The target was thioredoxin from Mycoplasma pneumoniae, a small protein of a family known for reducing disulfide bonds. The site lay on a helix near its N-terminus, together with part of a second helix and a neighbouring strand and loop.

Target sequence: MVTEIKSLKQLGELFASNNKVIIDFWAEWCGPCKITGPEFAKAASEVSTVAFAKVNVDEQTDIAAAYKITSLPTIVLFEKGQEKHRAIGFMPKAKIVQLVSQ

Starting antibody Fv, heavy and light variable domains: VH: EVKLVESGEGLVKPGGSLKLSCAASGFTFSDYDMSWVRQTPEKRLDWVAYIWGRGLGSYYADTVKGRFTISRDNARNTLYLQMSSLKSEDTAMYYCTRRVFENNSWIMDVWGTGTTVTVSS VL: DIVMTQSQKFMSTSVGDRVSVTCKASQNVDNKLAWYQQKSGQSPKVVIYSASTRYSGVPDRFTGSGSGTDFTLTISNVQSEDLAEYFCHQLSGEQETFGGGTKLEIK

Predicted complex (target, then binder):
Amino acid sequence: MVTEIKSLKQLGELFASNNKVIIDFWAEWCGPCKITGPEFAKAASEVSTVAFAKVNVDEQTDIAAAYKITSLPTIVLFEKGQEKHRAIGFMPKAKIVQLVSQ
Amino acid sequence: EVKLVESGEGLVKPGGSLKLSCAASGFTFSDYDMSWVRQTPEKRLDWVAYIWGRGLGSYYADTVKGRFTISRDNARNTLYLQMSSLKSEDTAMYYCTRRVFENNSWIMDVWGTGTTVTVSS
Amino acid sequence: DIVMTQSQKFMSTSVGDRVSVTCKASQNVDNKLAWYQQKSGQSPKVVIYSASTRYSGVPDRFTGSGSGTDFTLTISNVQSEDLAEYFCHQLSGEQETFGGGTKLEIK
Repeated sequence: MVTEIKSLKQLGELFASNNKVIIDFWAEWCGPCKITGPEFAKAASEVSTVAFAKVNVDEQTDIAAAYKITSLPTIVLFEKGQEKHRAIGFMPKAKIVQLVSQ
Repeated sequence: EVKLVESGEGLVKPGGSLKLSCAASGFTFSDYDMSWVRQTPEKRLDWVAYIWGRGLGSYYADTVKGRFTISRDNARNTLYLQMSSLKSEDTAMYYCTRRVFENNSWIMDVWGTGTTVTVSS
Repeated sequence: DIVMTQSQKFMSTSVGDRVSVTCKASQNVDNKLAWYQQKSGQSPKVVIYSASTRYSGVPDRFTGSGSGTDFTLTISNVQSEDLAEYFCHQLSGEQETFGGGTKLEIK
């Protein structure tokens, strides 16, 4: 299940409750985001030990700024709130699963 | 034993600046969200600022936005509050607090002993 | 901002009595409400969170109830150590607010 982040407070709760978090930063105008989003959701259905979330950068401009999101889609893996990996552009499900399984 | 000890008390004039510190011990500091809460001379409690333990997030009471900055040094187990453009209504006892998320709710489960800020002309 | 109103500033009681401290929110806060106890010369301590959940180590004579906008902290069989000021606190949104406090006095 992919949690849609609708507030800064909600994102903070996600980090506080989960050791591993992976986030899909996206926007409605972003073509590659439209094909990455379904792959990200498929990965979330296969991996239950990691919290999967998505952030619409147009709706959450302060979150996007805090994490220095300048290109879309950007997928970021966090462990205990620390950024461990950042990938820009389309990412297929298999790569997402591999990334969170390390 | 979990402990929070604030420091940096001072008497400042309006428009002045002051930096508060909060030394934390007895727990893994970087895992916990932290906040500042103040108590006015009239005993009213006002939440001031909040900072994530995990991640890059902070937010402020509207009354202090743009004037106060919350920050932390996880290597030194220390929380900070940088205050500037101080006003007489900022006069209070300032507490640092530890936050825990339990049963879908936030709790301030540990409070420091407080440090006094007085803003007067 | 959500205004939290504790209409009773002072309450007098006797040991063994039952008292109720009320708190009203200006808009719905669901169950995102906590109660804090502050004894003279001390920092506040959490008593109740999520409107009705007792914090660890808090005596079962403390009971929280309500949801939405109307909340109550009930202390049954009041003890002398319950002499304190009690504050409600909402955290439903980004802007957290406290009630004005209710000071419980023992006769």

Residues are numbered sequentially along each chain, not by an antibody scheme, and binder residues are marked heavy or light. All structures and effects were computed, and none was measured in an experiment. Each round was compared with the parent, the best design up to that point.

Round 1 tried heavy R54L + G55N, and predicted affinity fell sharply. In the parent's CDR-H2, heavy R54 lay against target F15 and K80 and hydrogen-bonded to N19 and the F15 backbone, while heavy G55 made a backbone hydrogen bond with target G81. Leucine cannot make arginine's side-chain bonds, and asparagine may have crowded the loop. The variant could not be placed reliably on the target, so both explanations are inferences.

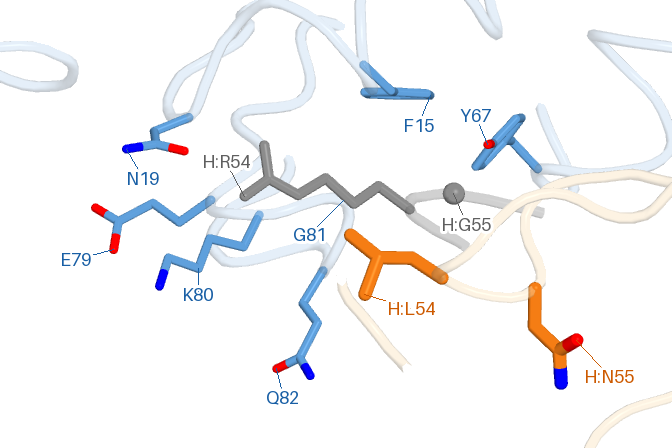
Heavy R54L + G55N laid onto the parent's pose near target F15, N19, K80 and G81, with old side chains gray, new ones orange and target residues blue. Dashes in these pictures mark polar contacts in a single prediction; only those that persist from model to model count as bonds in the text.

In round 2, heavy G55T + light G93Y underperformed badly in silico. Both glycines had bonded through their backbones, heavy G55 to target G81 and light G93, in CDR-L3, to target K9. Glycine permits close approaches and unusual backbone angles, which larger residues may have prevented, although no dependable pose emerged to show it.

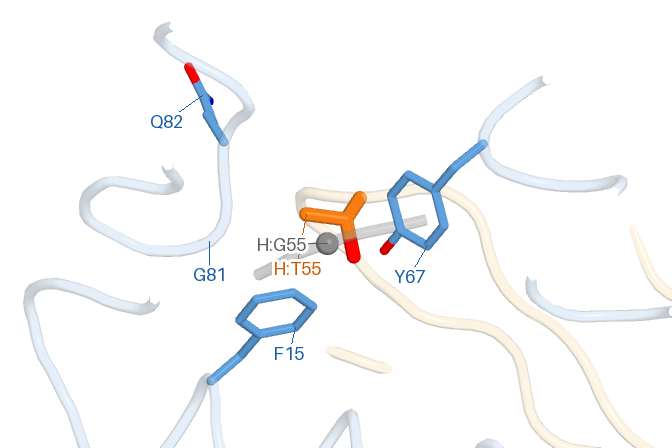
Heavy G55T beside target F15, Y67, G81 and Q82.

With heavy Y59F + W106Y in round 3, predicted binding was reduced. Heavy Y59 had rested on target L8, and heavy W106, in CDR-H3, had covered target E13 and A16 and hydrogen-bonded to E13. The swaps kept both positions aromatic but removed a hydroxyl from one and shrank the ring of the other. The binding mode became uncertain, leaving their separate effects unknown.

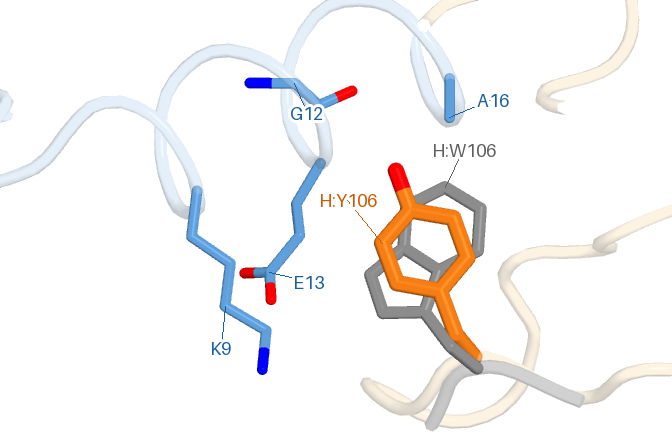
Heavy W106Y beside target K9, G12, E13 and A16.

Round 4 brought heavy W52Y + F101K and a large fall in predicted affinity, with no trustworthy pose. Heavy W52 had filled a hydrophobic patch formed by target L8, L11, G12 and F15, where a tyrosine hydroxyl might be awkward to bury. Heavy F101 had leaned on target E13. Lysine could in principle pair with that glutamate, but complementary charge did not save this combination.

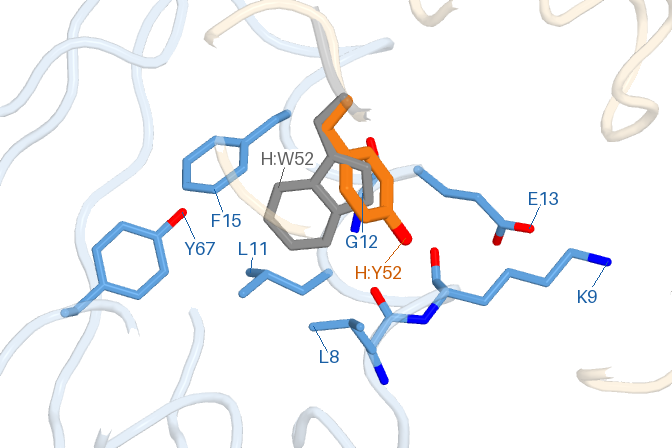
Heavy W52Y laid onto the parent's pose near target L8, L11, G12 and F15.

Heavy D31F + light G93N, in round 5, greatly reduced predicted binding. Heavy D31, in CDR-H1, had only grazed target K80, though phenylalanine removed any attraction to that lysine. Light G93 again gained a side chain where its backbone met target K9. The complex was too uncertain to show which swap mattered.

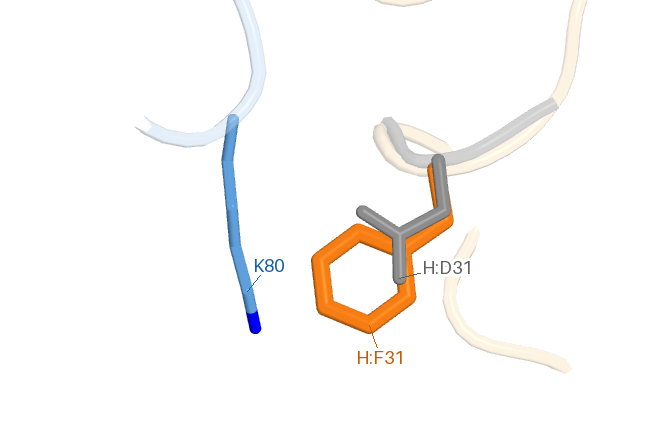
Heavy D31F laid onto the parent's pose near target K80.

Round 6 paired heavy L56V + W106Y, which underperformed in silico and gave no clear pose. Heavy L56 had touched target Y67 and hydrogen-bonded to it through its backbone, and the shorter valine may have reached that ring less well. Heavy W106Y had now appeared in two losses, suggesting, without isolating the effect, that tryptophan better suited target E13 and A16.

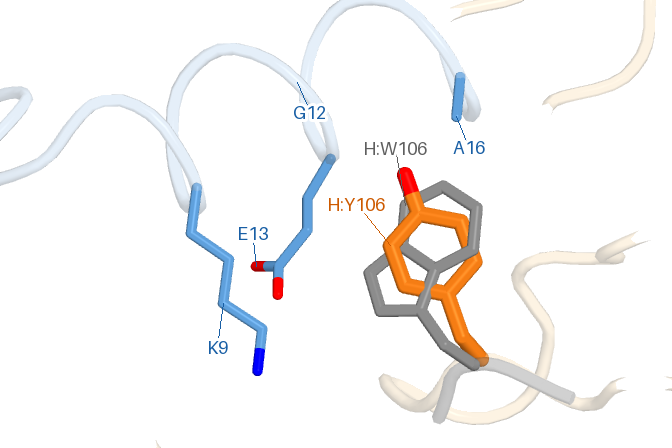
Heavy W106Y beside target K9, G12, E13 and A16.

Predicted affinity dropped steeply with heavy W52P + L56T in round 7. Proline took away the broad ring over the target's hydrophobic patch and would constrain the CDR-H2 backbone, while threonine put a short polar group where leucine had met target Y67. Lost packing was a plausible cause, but the model settled on no convincing arrangement.

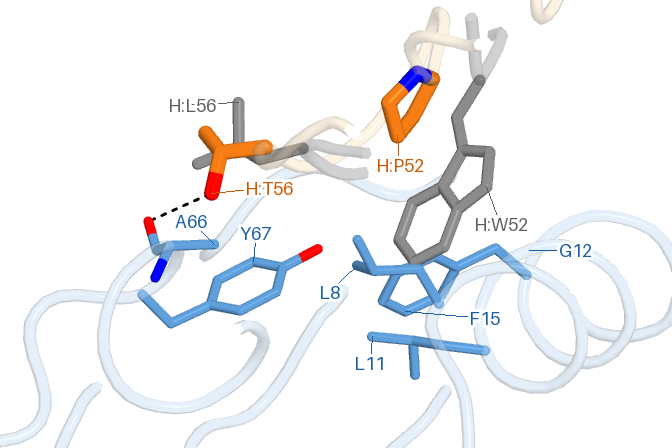
Heavy W52P + L56T beside target L8, L11, G12, F15, A66 and Y67.

In round 8, heavy G55Y + light S92V left predicted binding much reduced and the pose unresolved. Light S92 had scarcely reached target K9, whereas heavy G55 had sat backbone to backbone with target G81. Asparagine, threonine and tyrosine at heavy 55 had all accompanied large losses, consistent with a need for glycine, though each came with a second swap.

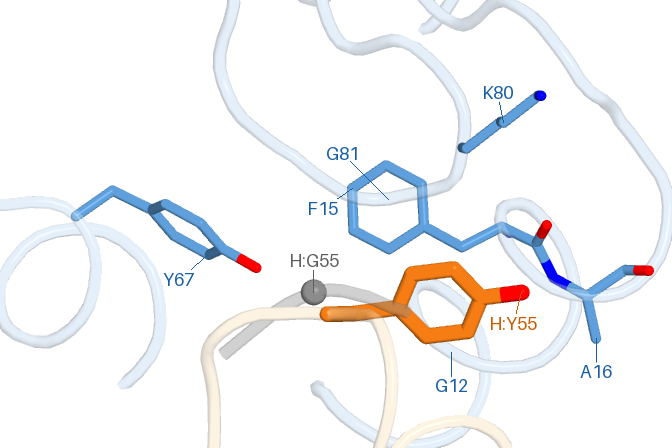
Heavy G55Y beside target F15, Y67, K80 and G81.

Round 9 tested heavy F101V + light L91T, and predicted affinity fell. Valine offered less surface than the ring that had lain on target E13. Light L91 had bonded to target K9 through its backbone, which threonine could also do in principle. That made the missing ring a reasonable suspect, but there was no reliable pose to check.

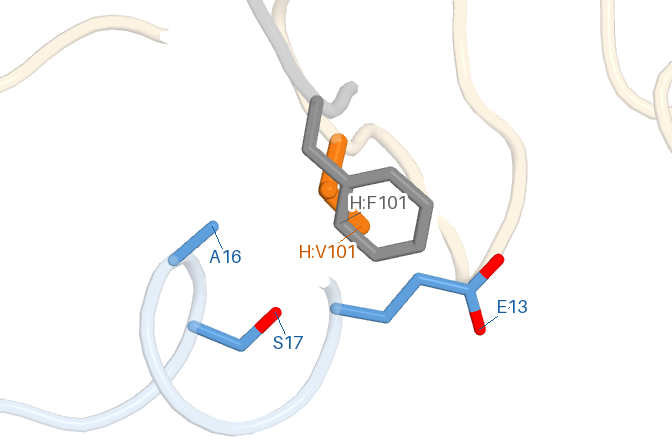
Heavy F101V beside target E13, A16 and S17.

Round 10 introduced heavy R54D + L56R, and predicted affinity rose sharply, making this the parent. Heavy D54 gave up arginine's contacts and only brushed target Q82, but the positive charge close to target K80 was gone. Heavy R56 still lay on target Y67 and hydrogen-bonded to the backbone of target A66. Relieved repulsion and arginine's longer reach may both have helped, though neither swap was tested alone.

The rest of the interface shifted too. Heavy Y59 gained contact with target K9, heavy F101 moved from target E13 to A16, and light E94 hydrogen-bonded to target S7. Heavy W106 stopped packing against target E13, and heavy G55 lost its bond to target G81, which was evidently dispensable in this pose.

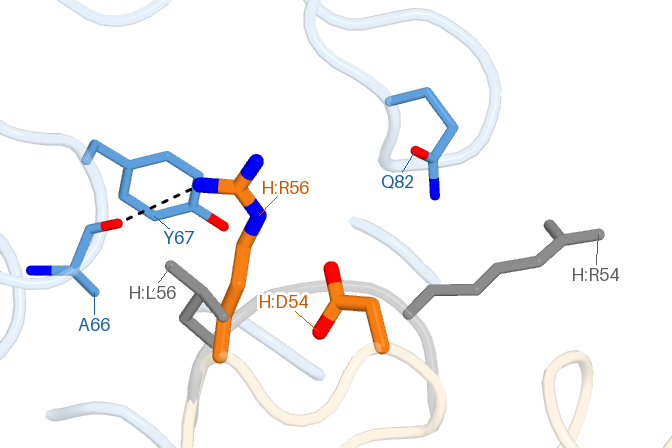
Heavy R54D + L56R near target A66, Y67 and Q82, with the old binder laid onto the new pose.

Heavy R56G + Y59N, in round 11, fell far below the new parent in silico. Glycine deleted the side chain that had reached target A66 and Y67, and asparagine replaced the ring against target K9. Stripping both surfaces probably left CDR-H2 with too little support, although the variant's own contacts could not be established.

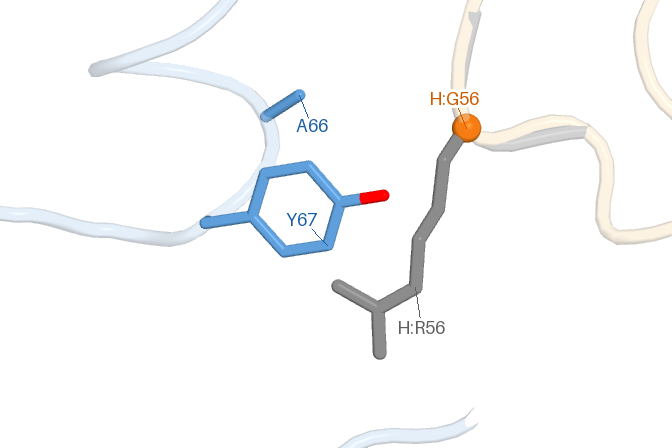
Heavy R56G laid onto the parent's pose near target A66 and Y67.

With heavy W52F + W106R in round 12, predicted binding was heavily reduced and no credible pose remained. Heavy W52 had covered the hydrophobic patch and target Y67, and heavy W106 had rested on target A16. Phenylalanine kept a nonpolar ring, whereas arginine brought a flexible, charged group to a small nonpolar residue, arguably the more disruptive change.

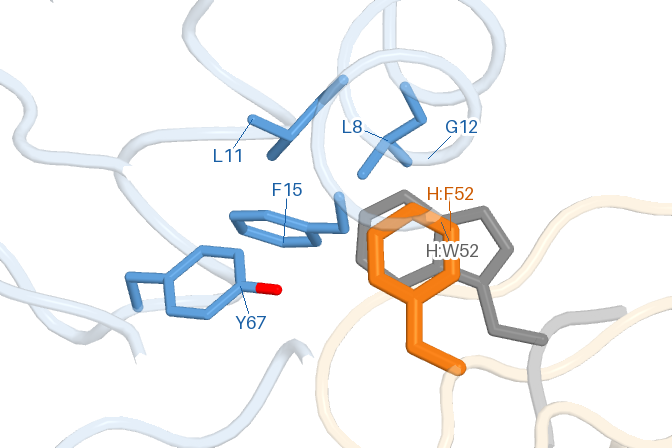
Heavy W52F beside target L8, L11, G12, F15 and Y67.

Round 13 tried heavy Y59W + F101Y, and predicted binding was essentially unchanged, so the parent stayed. Heavy W59 touched target L8 as well as K9, and heavy Y101 kept target A16 while adding a hydrogen bond to S17. Heavy W106 regained target E13, but light E94 lost its packing on target K9 and traded its bond to S7 for simple contact. These gains and losses may have cancelled.

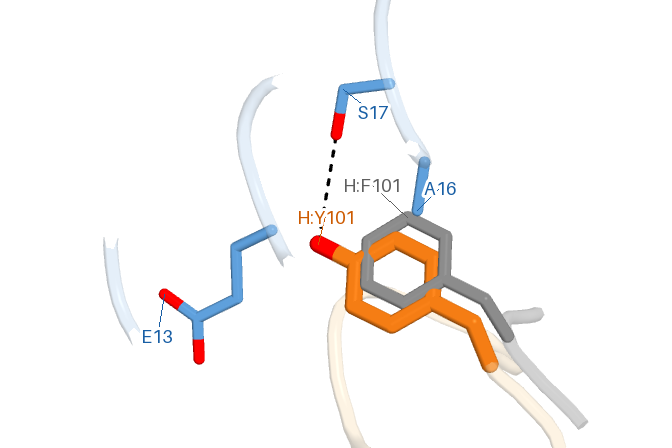
Heavy F101Y beside target E13, A16 and S17.

In round 14, heavy W52F + F101Y outperformed the parent in silico and replaced it. Heavy F52 kept target L8, L11, G12 and F15 but let go of Y67, which heavy D54 now touched and hydrogen-bonded. Heavy Y101 extended from target A16 to E13 and S17, and the heavy S30 backbone bonded to target Q82. In exchange, heavy R56 lost its bond to target A66, and light E94 lost its hold on target S7 and K9.

The smaller ring may have let CDR-H2 settle differently around target Y67. Each swap had appeared earlier without a gain, so the credit belongs to the pair. The result also pointed to heavy W106R as the likelier problem in round 12.

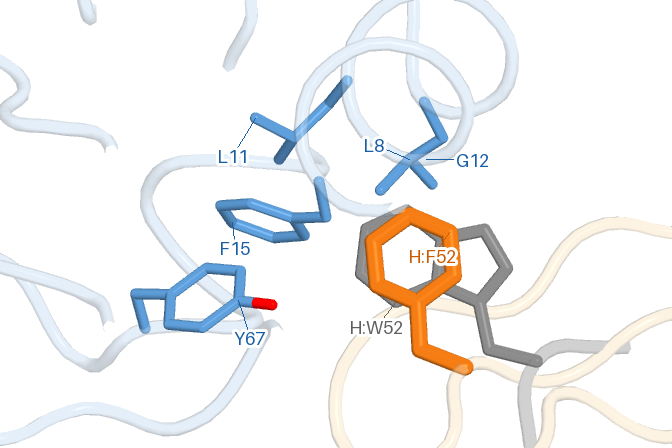
Heavy W52F beside target L8, L11, G12, F15 and Y67.

Round 15 combined heavy Y59W + light E94Y, and predicted affinity fell a long way. Heavy Y59 had lain on target L8 and K9, and light E94 had been at the fringe of K9. Tryptophan had been tolerated in round 13, so losing the acid or crowding two large rings together may have been responsible. The pose was too doubtful to decide.

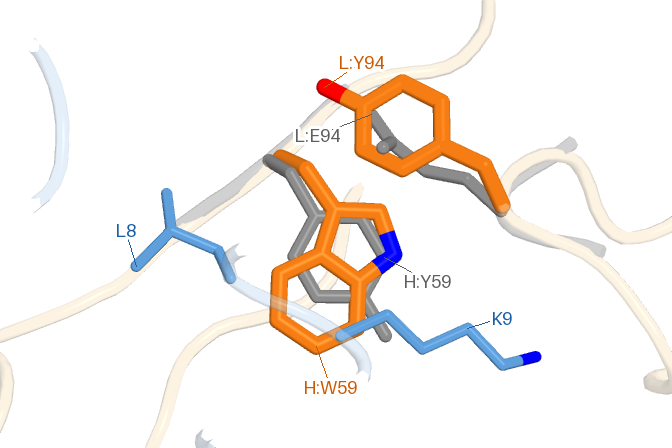
Light E94Y + heavy Y59W laid onto the parent's pose near target L8 and K9.

Light L91A + S92L, in round 16, left predicted binding about level, and the parent was kept. Light A91 preserved the backbone bond to target K9, and light L92, like the serine, hardly reached it. Light G93 lost its bond to target K9, while heavy W106 gained one to target E13. The side chains at light 91 and 92 seemed to contribute little.

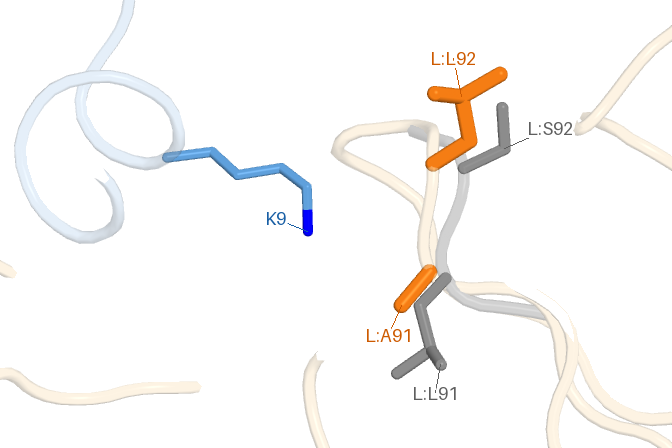
Light L91A + S92L beside target K9.

The best design came from round 14 and carried heavy W52F + R54D + L56R + F101Y. It had a confidently modelled interface and far outperformed the start in silico.

Final sequence: VH: EVKLVESGEGLVKPGGSLKLSCAASGFTFSDYDMSWVRQTPEKRLDWVAYIFGDGRGSYYADTVKGRFTISRDNARNTLYLQMSSLKSEDTAMYYCTRRVYENNSWIMDVWGTGTTVTVSS VL: DIVMTQSQKFMSTSVGDRVSVTCKASQNVDNKLAWYQQKSGQSPKVVIYSASTRYSGVPDRFTGSGSGTDFTLTISNVQSEDLAEYFCHQLSGEQETFGGGTKLEIK

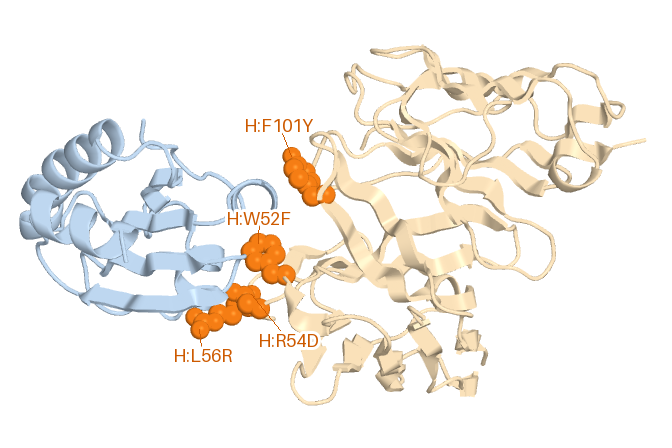
The final complex, with the target pale blue, the binder pale orange and side chains that differ from the start shown as orange spheres.

Taken together, the predictions favored aromatic cover along the target's first helix: phenylalanine at heavy 52 over L8, L11, G12 and F15, tyrosine at heavy 59 on L8 and K9, and tyrosine at heavy 101 with tryptophan at heavy 106 around E13 and A16. Beside target Y67 they favored aspartate at heavy 54 and arginine at heavy 56. In the final model that arginine lay on target A66 and Y67 and formed a salt bridge with E83, despite the like charge of R86 nearby. Backbone bonds, from light 91 and 93 to target K9 and from heavy 30 to target Q82, completed the interface.

The predictions argued against replacing the glycines at heavy 55 and light 93, putting small or positively charged residues in the aromatic positions, shortening heavy 56, and adding bulk at both heavy 59 and light 94. Because all swaps came in pairs, these preferences are firmer for the combinations than for any single residue.